The target is a Dabb family protein with the sequence: MIIHTVYFWMADTATESDRDQTVADCRELLTQVPTVRSLHAGTPADTPPRDVVDGSFGVGLTVIFDDVAGAAVYDTHPKHLEFIERNKHAWAKVVVYDVAA

The starting binder is a nanobody (VHH), numbered sequentially along its chain: QVQLQESGGGLVQAGGSLRLSCTYSGQGYVIDRGGWFRQAPGKERETVATIEFFSPSTQYADAVKGRFTISRDNAKDTVYLEMNSLKPEDTAVYYCASRHYGSRSGDPSNWGQGTQVTVSS

This is the structural model for those sequences.
Amino acid sequence: MIIHTVYFWMADTATESDRDQTVADCRELLTQVPTVRSLHAGTPADTPPRDVVDGSFGVGLTVIFDDVAGAAVYDTHPKHLEFIERNKHAWAKVVVYDVAA
Amino acid sequence: QVQLQESGGGLVQAGGSLRLSCTYSGQGYVIDRGGWFRQAPGKERETVATIEFFSPSTQYADAVKGRFTISRDNAKDTVYLEMNSLKPEDTAVYYCASRHYGSRSGDPSNWGQGTQVTVSS
């Protein structure tokens, strides 16, 4: 199992509508990739702040694949590229964590 | 396929400034890194500066640190090279280059045609 977790930091010029569009497109475009087993997207949770909690991101995304081959299909899939193209204007920084489980 | 359009080259006196621009276009592509490279007569092409499109990371050749600044505008698909305190040694053809998202190579995927920068003493 591959747990693919992504955090997006919004550009200074990005609006709340831009952030919400990134979340919506995660749910609408990325779920069309056939190797996606599950997907969850949202904004920073209203949990208590702590030194180890980095709440500075704008959008969080977690995608589950069966294996590395499924993640590779997703990475270059037309729907994934469409997602990036529609939303990249709103992003200042993207960080990815891939976990083997 | 990606098309790269360069602008801003020319002739400038030593100590002067130029700003190069490179606009990326094409269907079915995503760029994750842009860069500027240069080739002086009789020399091999060298990296001048690179910039990540999805992080704040930049890299500069030692010879241009503190004088050149690379920046990007993801909304315009454009990379800029601000060149200040120009020296005759900066005279070269400057090439814009890009790397496709998902490339496993550090090497550029696409190249512009080049723009001449000439610094007179």
């Amino acid at each position: 199992m591959i747990i693919h977790t992504v955090y997006f930091w919004m550009a200074d010029t990005a609006t709340e509508s831009d952030r919400d569009q990134t979340v919506a497109d995660c749910r609408e475009l990325l779920t069309q990739v056939p190797t996606v087993r599950s997907l969850h997207a949202g904004t920073p949770a209203d949990t208590p702040p702590r030194d180890v909690v980095d709440g500075s991101f704008g959008v969080g995304l977690t995608v589950i694949f069966d294996d590395v081959a499924g993640a590779a299909v997703y990475d270059t899939h037309p729907k994934h590229l469409e997602f990036i193209e529609r939303n990249k204007h709103a992003w200042a920084k993207v960080v990815v964590y891939d976990v083997a489980a | 396929q990606v098309q790269l359009q360069e602008s801003g080259g020319g002739l400038v006196q030593a100590g002067g400034s130029l700003r190069l621009s490179c606009t990326y276009s094409g269907q079915g592509y995503v760029i994750d890194r842009g860069g500027w490279f240069r080739q002086a007569p009789g020399k091999e092409r060298e990296t001048v500066a690179t910039i990540e499109f999805f992080s704040p990371s930049t890299q500069y050749a030692d010879a241009v640190k503190g004088r050149f600044t690379i920046s990007r505008d993801n909304a315009k698909d454009t990379v800029y090279l601000e060149m200040n305190s120009l020296k005759p040694e900066d005279t070269a053809v400057y090439y814009c280059a890009s790397r496709h998202y998902g490339s496993r190579s550090g090497d550029p995927s696409n190249w512009g045609q080049g723009t001449q920068v000439t610094v007179s003493s």

All structures and binding changes described here are computed predictions, not experimental observations.

## Design 1: S55N, G102R

S55N changes a binder CDR2 serine that grazes target Ala92 and Lys93, and G102R changes a CDR3 glycine that grazes target Asp75. It seems that the pair, when placed in the starting design, is unfavorable to predicted binding. The variant has no reliable pose, so there is no evidence that the arginine forms a salt bridge with the nearby aspartate. Neither substitution is kept.

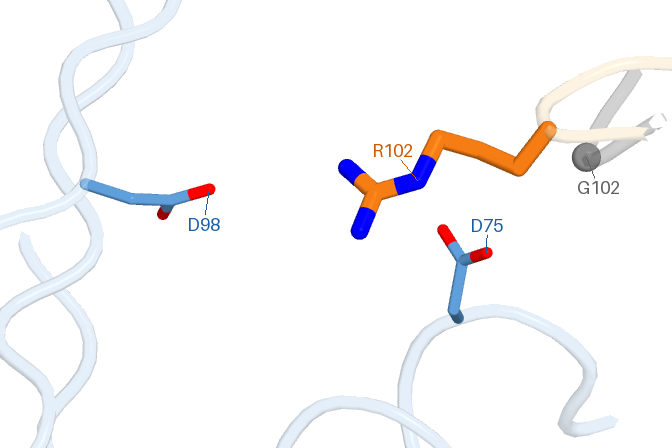
G102R near target Asp75 and Asp98, with the old side chain in gray, the new one in orange and target residues in blue. Each close-up shows one of several predicted models, with close polar atoms joined by dashes; a bond that most other predictions lack is treated as absent in the text.

## Design 2: F54V, Y101K

F54V and Y101K replace two binder aromatics. Phe54 packs against target Ile84, Trp91 and Val94 and shares a backbone hydrogen bond with Val94. Tyr101 lies against target Asp75, His80 and Ile84 and hydrogen bonds to Asp75. The substitutions greatly weaken predicted binding and are dropped. The new contacts are uncertain, but losing both rings probably removes much of the packing surface.

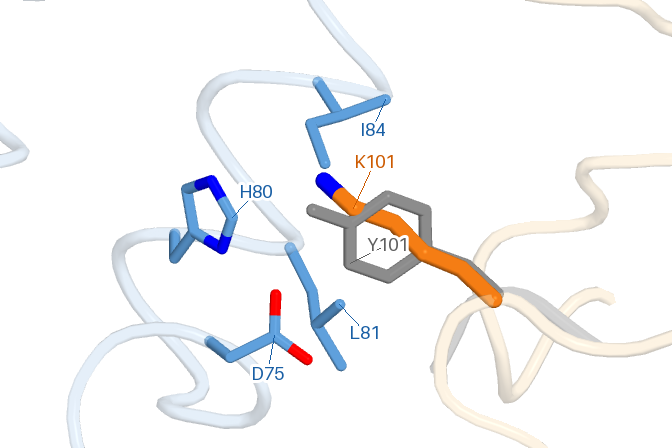
Y101K laid onto the earlier pose, with target Asp75, His80, Leu81 and Ile84.

## Design 3: Y29F, V30I, P56Y

Y29F and V30I alter CDR1, where Tyr29 brushes target Glu85 and Val30 rests on target Leu81 and Ile84. P56Y replaces a CDR2 proline lying against target Lys93. By prediction, the set likely disfavors complex formation, so the starting design stays. Without a dependable pose, the loss cannot be assigned to one substitution.

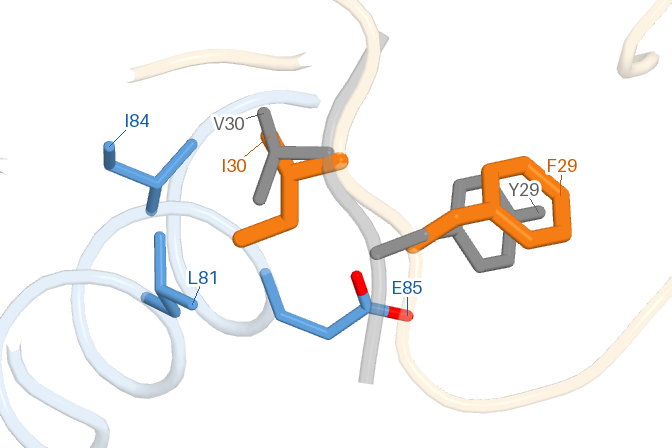
V30I and Y29F beside target Leu81, Ile84 and Glu85.

## Design 4: Y101K, G102R

Y101K and G102R put two positive charges in CDR3, where the tyrosine hydrogen bonds to target Asp75 and the glycine just reaches it. When the pair is modeled, the complex is strongly destabilized, and it is not kept. No clear binding geometry emerges. Opposite charge near the aspartate appears to be a poor replacement for the tyrosine's packing and hydrogen bond.

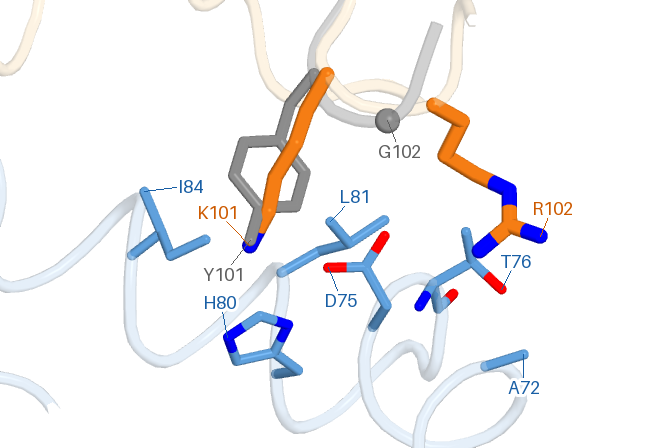
Y101K and G102R laid onto the earlier pose, near target Asp75, His80, Leu81 and Ile84.

## Design 5: G28E, F54Y, Y101W

G28E adds an acid where the binder skims target Leu81. F54Y adds a hydroxyl to the ring against target Trp91, and Y101W enlarges the ring against target His80. It seems that this combination is unfavorable to modeled binding, and it is set aside. The contacts are unresolved, but keeping both positions aromatic is apparently not enough in this combination.

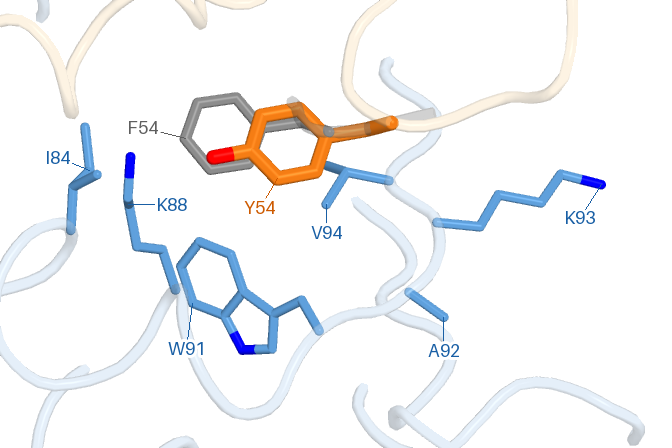
F54Y among target Ile84, Lys88, Trp91 and Val94.

## Design 6: V30D

V30D alone replaces the binder valine that sits on Leu81 and Ile84 of a target helix. It sharply weakens predicted binding and is discarded. Although the variant cannot be placed with confidence, the likely cause is the cost of stripping water from a carboxylate to set it against two hydrocarbon side chains.

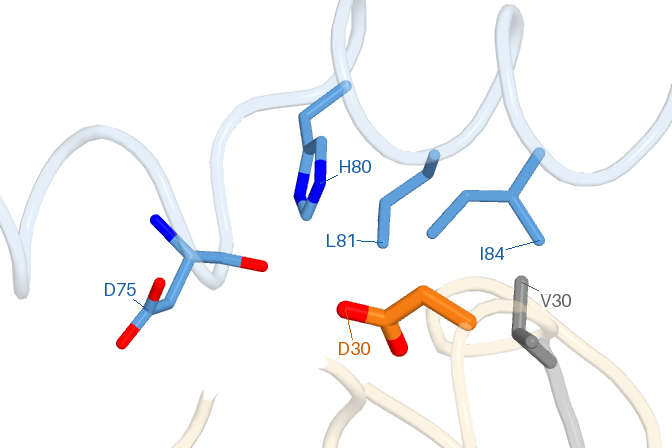
V30D with target Asp75, His80, Leu81 and Ile84.

## Design 7: F54W, Y101L

F54W enlarges the binder ring that meets target Ile84, Trp91 and Val94, while Y101L removes the ring and hydroxyl that meet target Asp75. The pair likely disfavors complex formation in the model, and the starting design remains the best design so far. The pose is uncertain, so crowding at position 54 and a lost hydrogen bond at 101 are only possibilities.

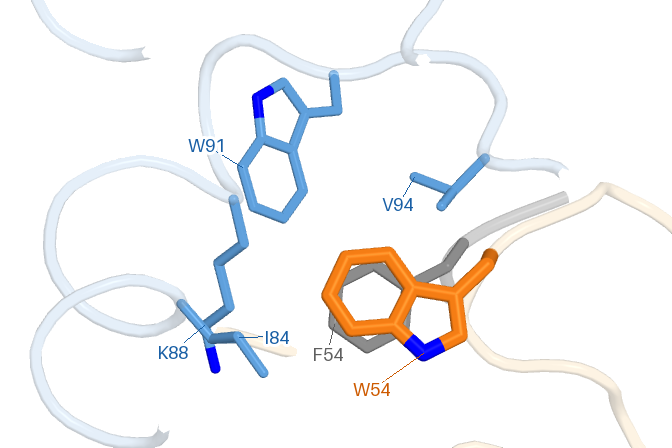
F54W with target Ile84, Lys88, Trp91 and Val94.

## Design 8: I31A, S55A, G106P

I31A and G106P change binder residues with no lasting target contact, and S55A changes the serine at the edge of target Ala92 and Lys93. When these are modeled, the complex is essentially unaffected. None of the new residues touches the target steadily, which fits a set lying outside the main interface. They are not carried forward.

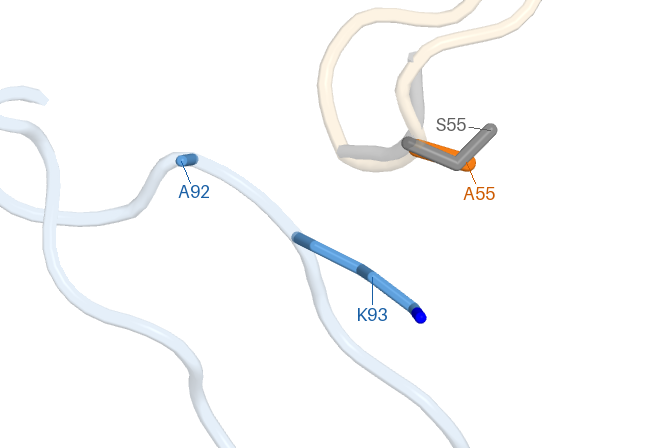
S55A near target Ala92 and Lys93.

## Design 9: V30I, S55N

V30I lengthens the binder side chain on target Leu81 and Ile84, and S55N replaces the serine grazing target Ala92 and Lys93. It seems that the pair is favorable to predicted binding, and this becomes the best design so far.

Ile30 keeps the same two partners, while Asn55 lightly touches target Lys93, Val94 and Val95. Binder Tyr101 now also packs against target Leu81, and binder Asp77 no longer lies close to the like charge of target Glu85. Fuller packing and less repulsion may explain the gain, though neither substitution is isolated. The losses in designs 1 and 3 may therefore come from their other substitutions.

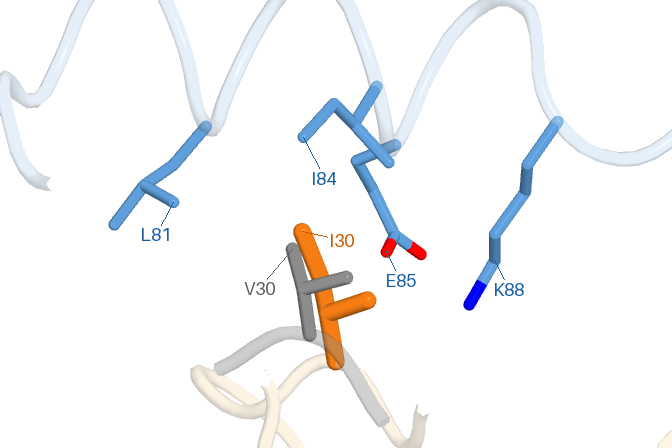
V30I with target Leu81, Ile84, Glu85 and Lys88.

## Design 10: F54L, P56G, Y101A

F54L, P56G and Y101A shrink three binder residues: the ring on target Trp91 and Val94, the proline on target Ala92 and Lys93, and the ring spanning target Asp75, His80, Leu81 and Ile84. Together they greatly weaken computed binding and are dropped. No trustworthy pose remains, plausibly because so much packing surface is removed at once.

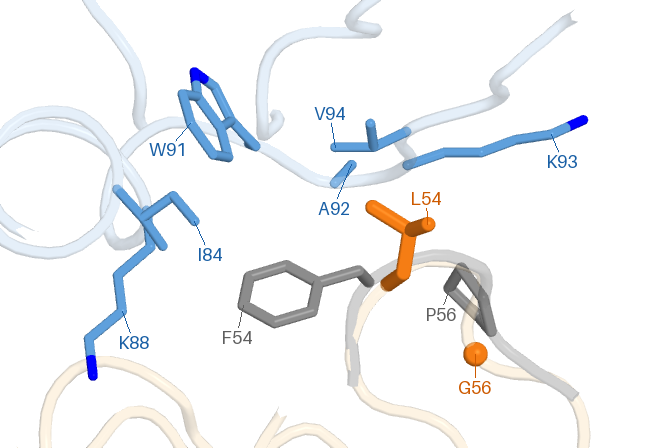
F54L and P56G laid onto the earlier pose, near target Ile84, Trp91, Ala92, Lys93 and Val94.

## Design 11: I30V, G34A, N55S

I30V and N55S restore the starting residues facing target Leu81 and Lys93, respectively. G34A adds a methyl group at a CDR1 position with no steady target contact. The set likely disfavors complex formation, by a large predicted margin, and is rejected. Its contacts cannot be assigned. Undoing design 9 presumably costs something, and the size of the drop hints that Ala34 also disturbs the binder's own structure.

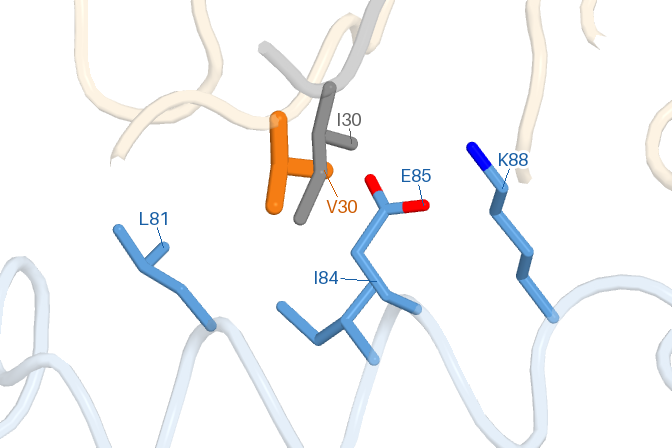
I30V with target Leu81, Ile84, Glu85 and Lys88.

## Design 12: N55F, Y101Q

N55F puts a ring where the binder skims target Lys93 to Val95, and Y101Q replaces the tyrosine bonded to target Asp75. When both are modeled, the complex is strongly destabilized, so design 9 stands. The arrangement is unclear. Glutamine can hydrogen bond but probably cannot match the ring's packing, and the added bulk at position 55 may also contribute.

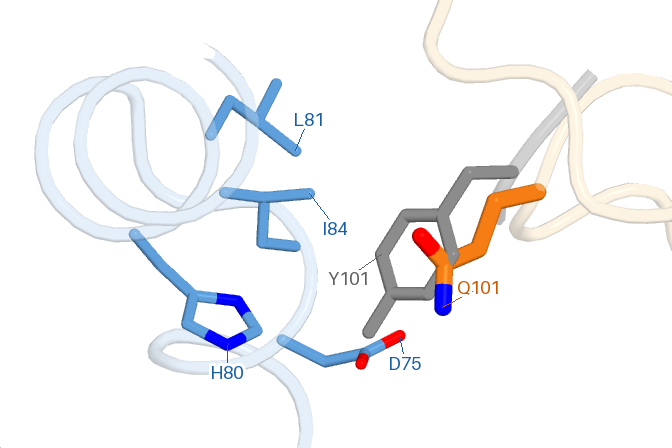
Y101Q laid onto the earlier pose, with target Asp75, His80, Leu81 and Ile84.

## Design 13: Y29K, F54Q, Y101H

Y29K replaces the binder tyrosine brushing target Glu85, while F54Q and Y101H put more polar groups in place of the two rings that share target Ile84. It seems that the set, when placed in the best design so far, is highly unfavorable to predicted binding, and it is not kept. The model settles on no pose, but lost hydrophobic contact is a reasonable explanation.

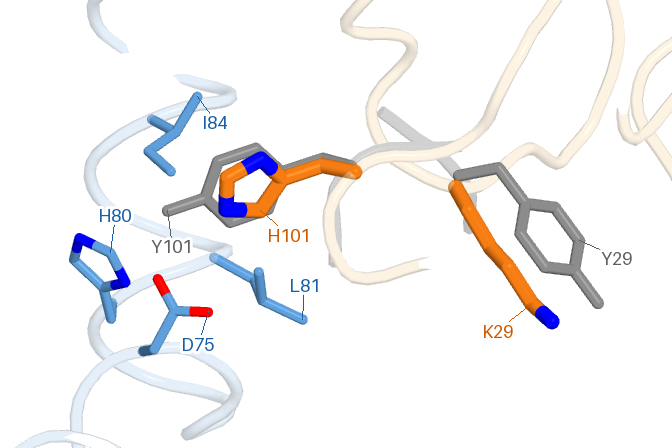
Y101H and Y29K laid onto the earlier pose, with target Asp75, His80, Leu81 and Ile84.

## Design 14: F53I

F53I changes a CDR2 residue that neighbors binder Phe54 but has no steady target contact. It improves predicted binding and joins the best design so far. Ile53 makes no steady contact either, although binder Arg72 regains a hydrogen bond to the backbone of target Ala92 that the starting design had. Direct contacts at position 53 do not explain the gain, which may come from how the loop sits.

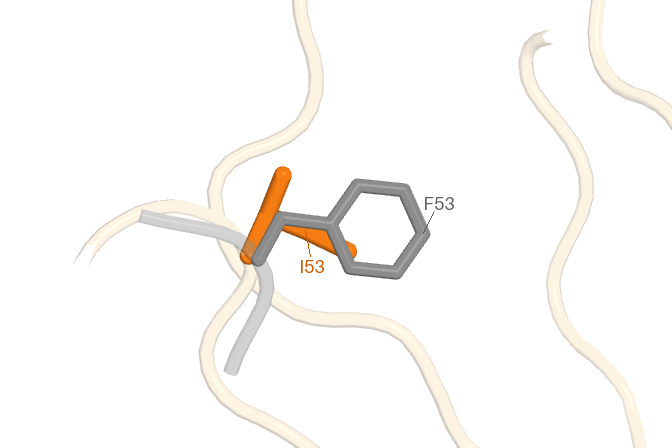
F53I, with no target residue close enough to be drawn.

## Design 15: N55A, P56A, G106P

N55A trims the binder residue skimming target Lys93 to Val95, P56A replaces the proline on target Lys93, and G106P alters a CDR3 position without steady contact. The set likely favors complex formation in the model, and all three substitutions are carried forward.

Ala55 just reaches target Lys93 and Val94, Ala56 grazes target Ala92, and Pro106 has no steady partner. These lighter contacts do not account for the gain. Small residues may let CDR2 settle against the target strand, or proline may stiffen CDR3. Ala55 and Pro106 also occur in the neutral design 8, so Ala56 or the different background may matter.

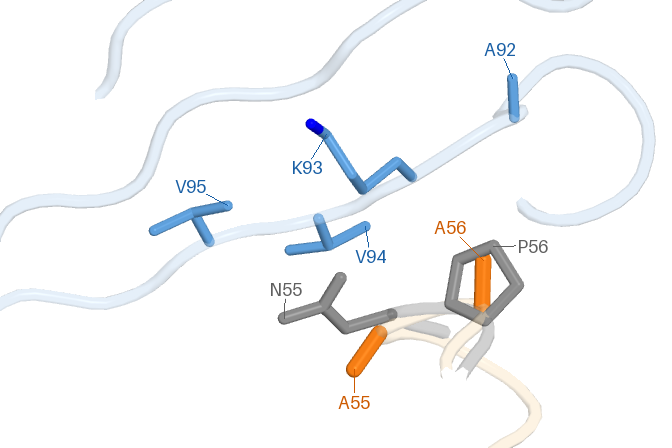
N55A and P56A along target Ala92, Lys93, Val94 and Val95.

## Design 16: F54I, A56Y

F54I swaps the binder ring on target Ile84, Trp91 and Val94 for a branched chain, and A56Y puts a ring where alanine grazes target Ala92. When the pair is modeled, the complex is greatly destabilized, and design 15 stays. No reliable contacts are available, but a ring at position 56 apparently does not make up for one lost at 54.

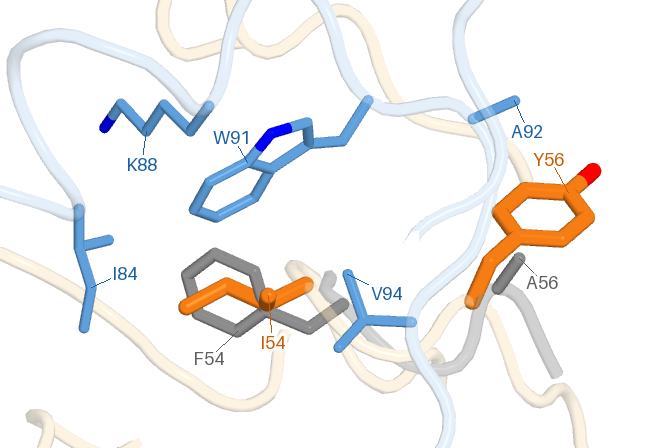
F54I and A56Y with target Ile84, Lys88, Trp91, Ala92 and Val94.

## Design 17: F54Y

F54Y alone adds one hydroxyl to the binder ring nestled against target Ile84, Trp91 and Val94. It seems that this is highly unfavorable to predicted binding, so Phe54 is retained. The pose is doubtful, but the result suggests a snug, nonpolar site with no room or hydrogen bond partner for the hydroxyl. The same substitution may have contributed to the loss in design 5.

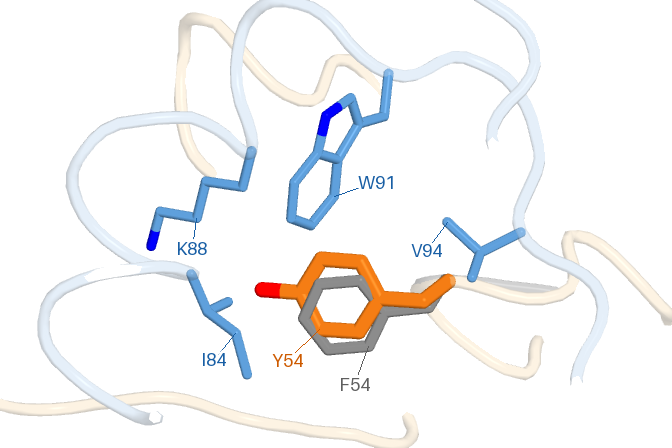
F54Y with target Ile84, Lys88, Trp91 and Val94.

## Design 18: I30Y, F54N, A55I

I30Y enlarges the binder residue on target Leu81 and Ile84, F54N replaces the ring on target Trp91 with a small amide, and A55I adds bulk beside target Lys93 and Val94. The set severely weakens computed binding and is dropped. The complex is poorly defined. Losing Phe54 is a plausible cause, though either larger neighbor in the interface could add crowding.

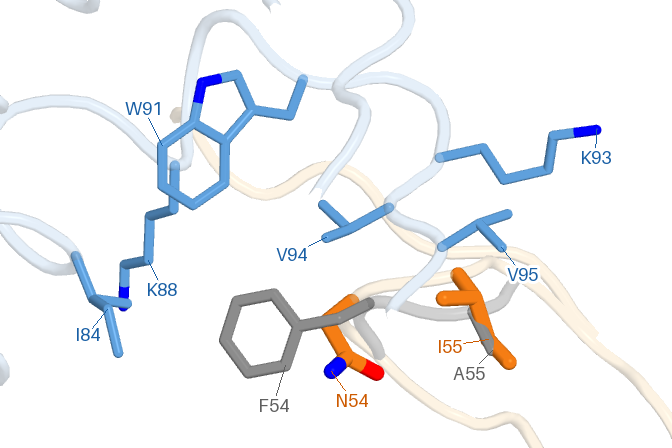
F54N and A55I laid onto the earlier pose, near target Ile84, Trp91, Lys93 and Val94.

## Design 19: F54H, Y101F

F54H puts a smaller, polar ring where the binder meets target Ile84, Trp91 and Val94, and Y101F removes the hydroxyl from the tyrosine bonded to target Asp75. The prediction is that the pair likely disfavors complex formation strongly, and it is not kept. With no firm pose, the effects of polarity at position 54 and the missing hydroxyl at 101 cannot be separated.

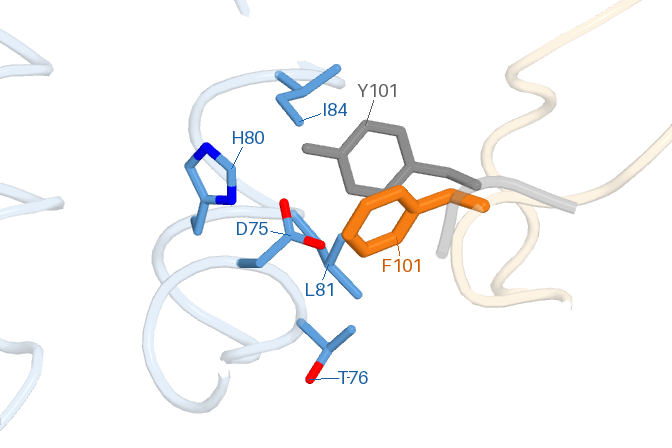
Y101F laid onto the earlier pose, with target Asp75, Thr76, His80, Leu81 and Ile84.

## The final design

Design 15 is the best overall and is predicted to bind far better than the start, from which it differs by V30I, F53I, S55A, P56A and G106P. Its sequence is: QVQLQESGGGLVQAGGSLRLSCTYSGQGYIIDRGGWFRQAPGKERETVATIEIFAASTQYADAVKGRFTISRDNAKDTVYLEMNSLKPEDTAVYYCASRHYGSRSPDPSNWGQGTQVTVSS

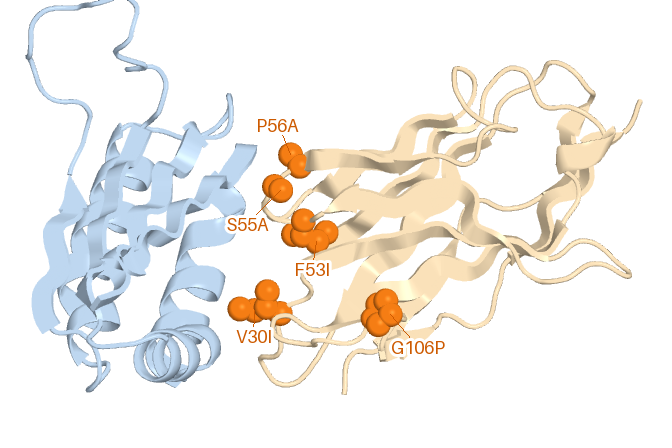
The whole final complex, with the target in pale blue, the binder in pale orange and side chains that differ from the start as orange spheres.

## What this target wants from a binder

The final interface is modeled with confidence, and the predictions favor three binder side chains gathered around target Ile84. Phe54 also packs against target Trp91 and Val94 and pairs with the Val94 backbone. Every design replacing it fares worse, even with tyrosine as the only change. Tyr101 covers target Asp75, His80 and Leu81 and hydrogen bonds to Asp75. All its replacements lose too, although none is tested alone. Position 30 also meets target Leu81 and favors an aliphatic residue, with isoleucine in the best design.

The binder framework adds polar contacts whose importance is untested. Arg72 hydrogen bonds to the backbone of target Ala92, Asn74 packs against target Lys88 and bonds to its backbone, and Asp77 forms a salt bridge with the same lysine.

Around this core, the predictions favor binder Ile53 and, as a group, Ala55, Ala56 and Pro106. They argue against an acid at position 30 and against exchanging either Phe54 or Tyr101. Tyrosine at 56, arginine at 102 and alanine at 34 are also best avoided, though that evidence comes only from combined substitutions.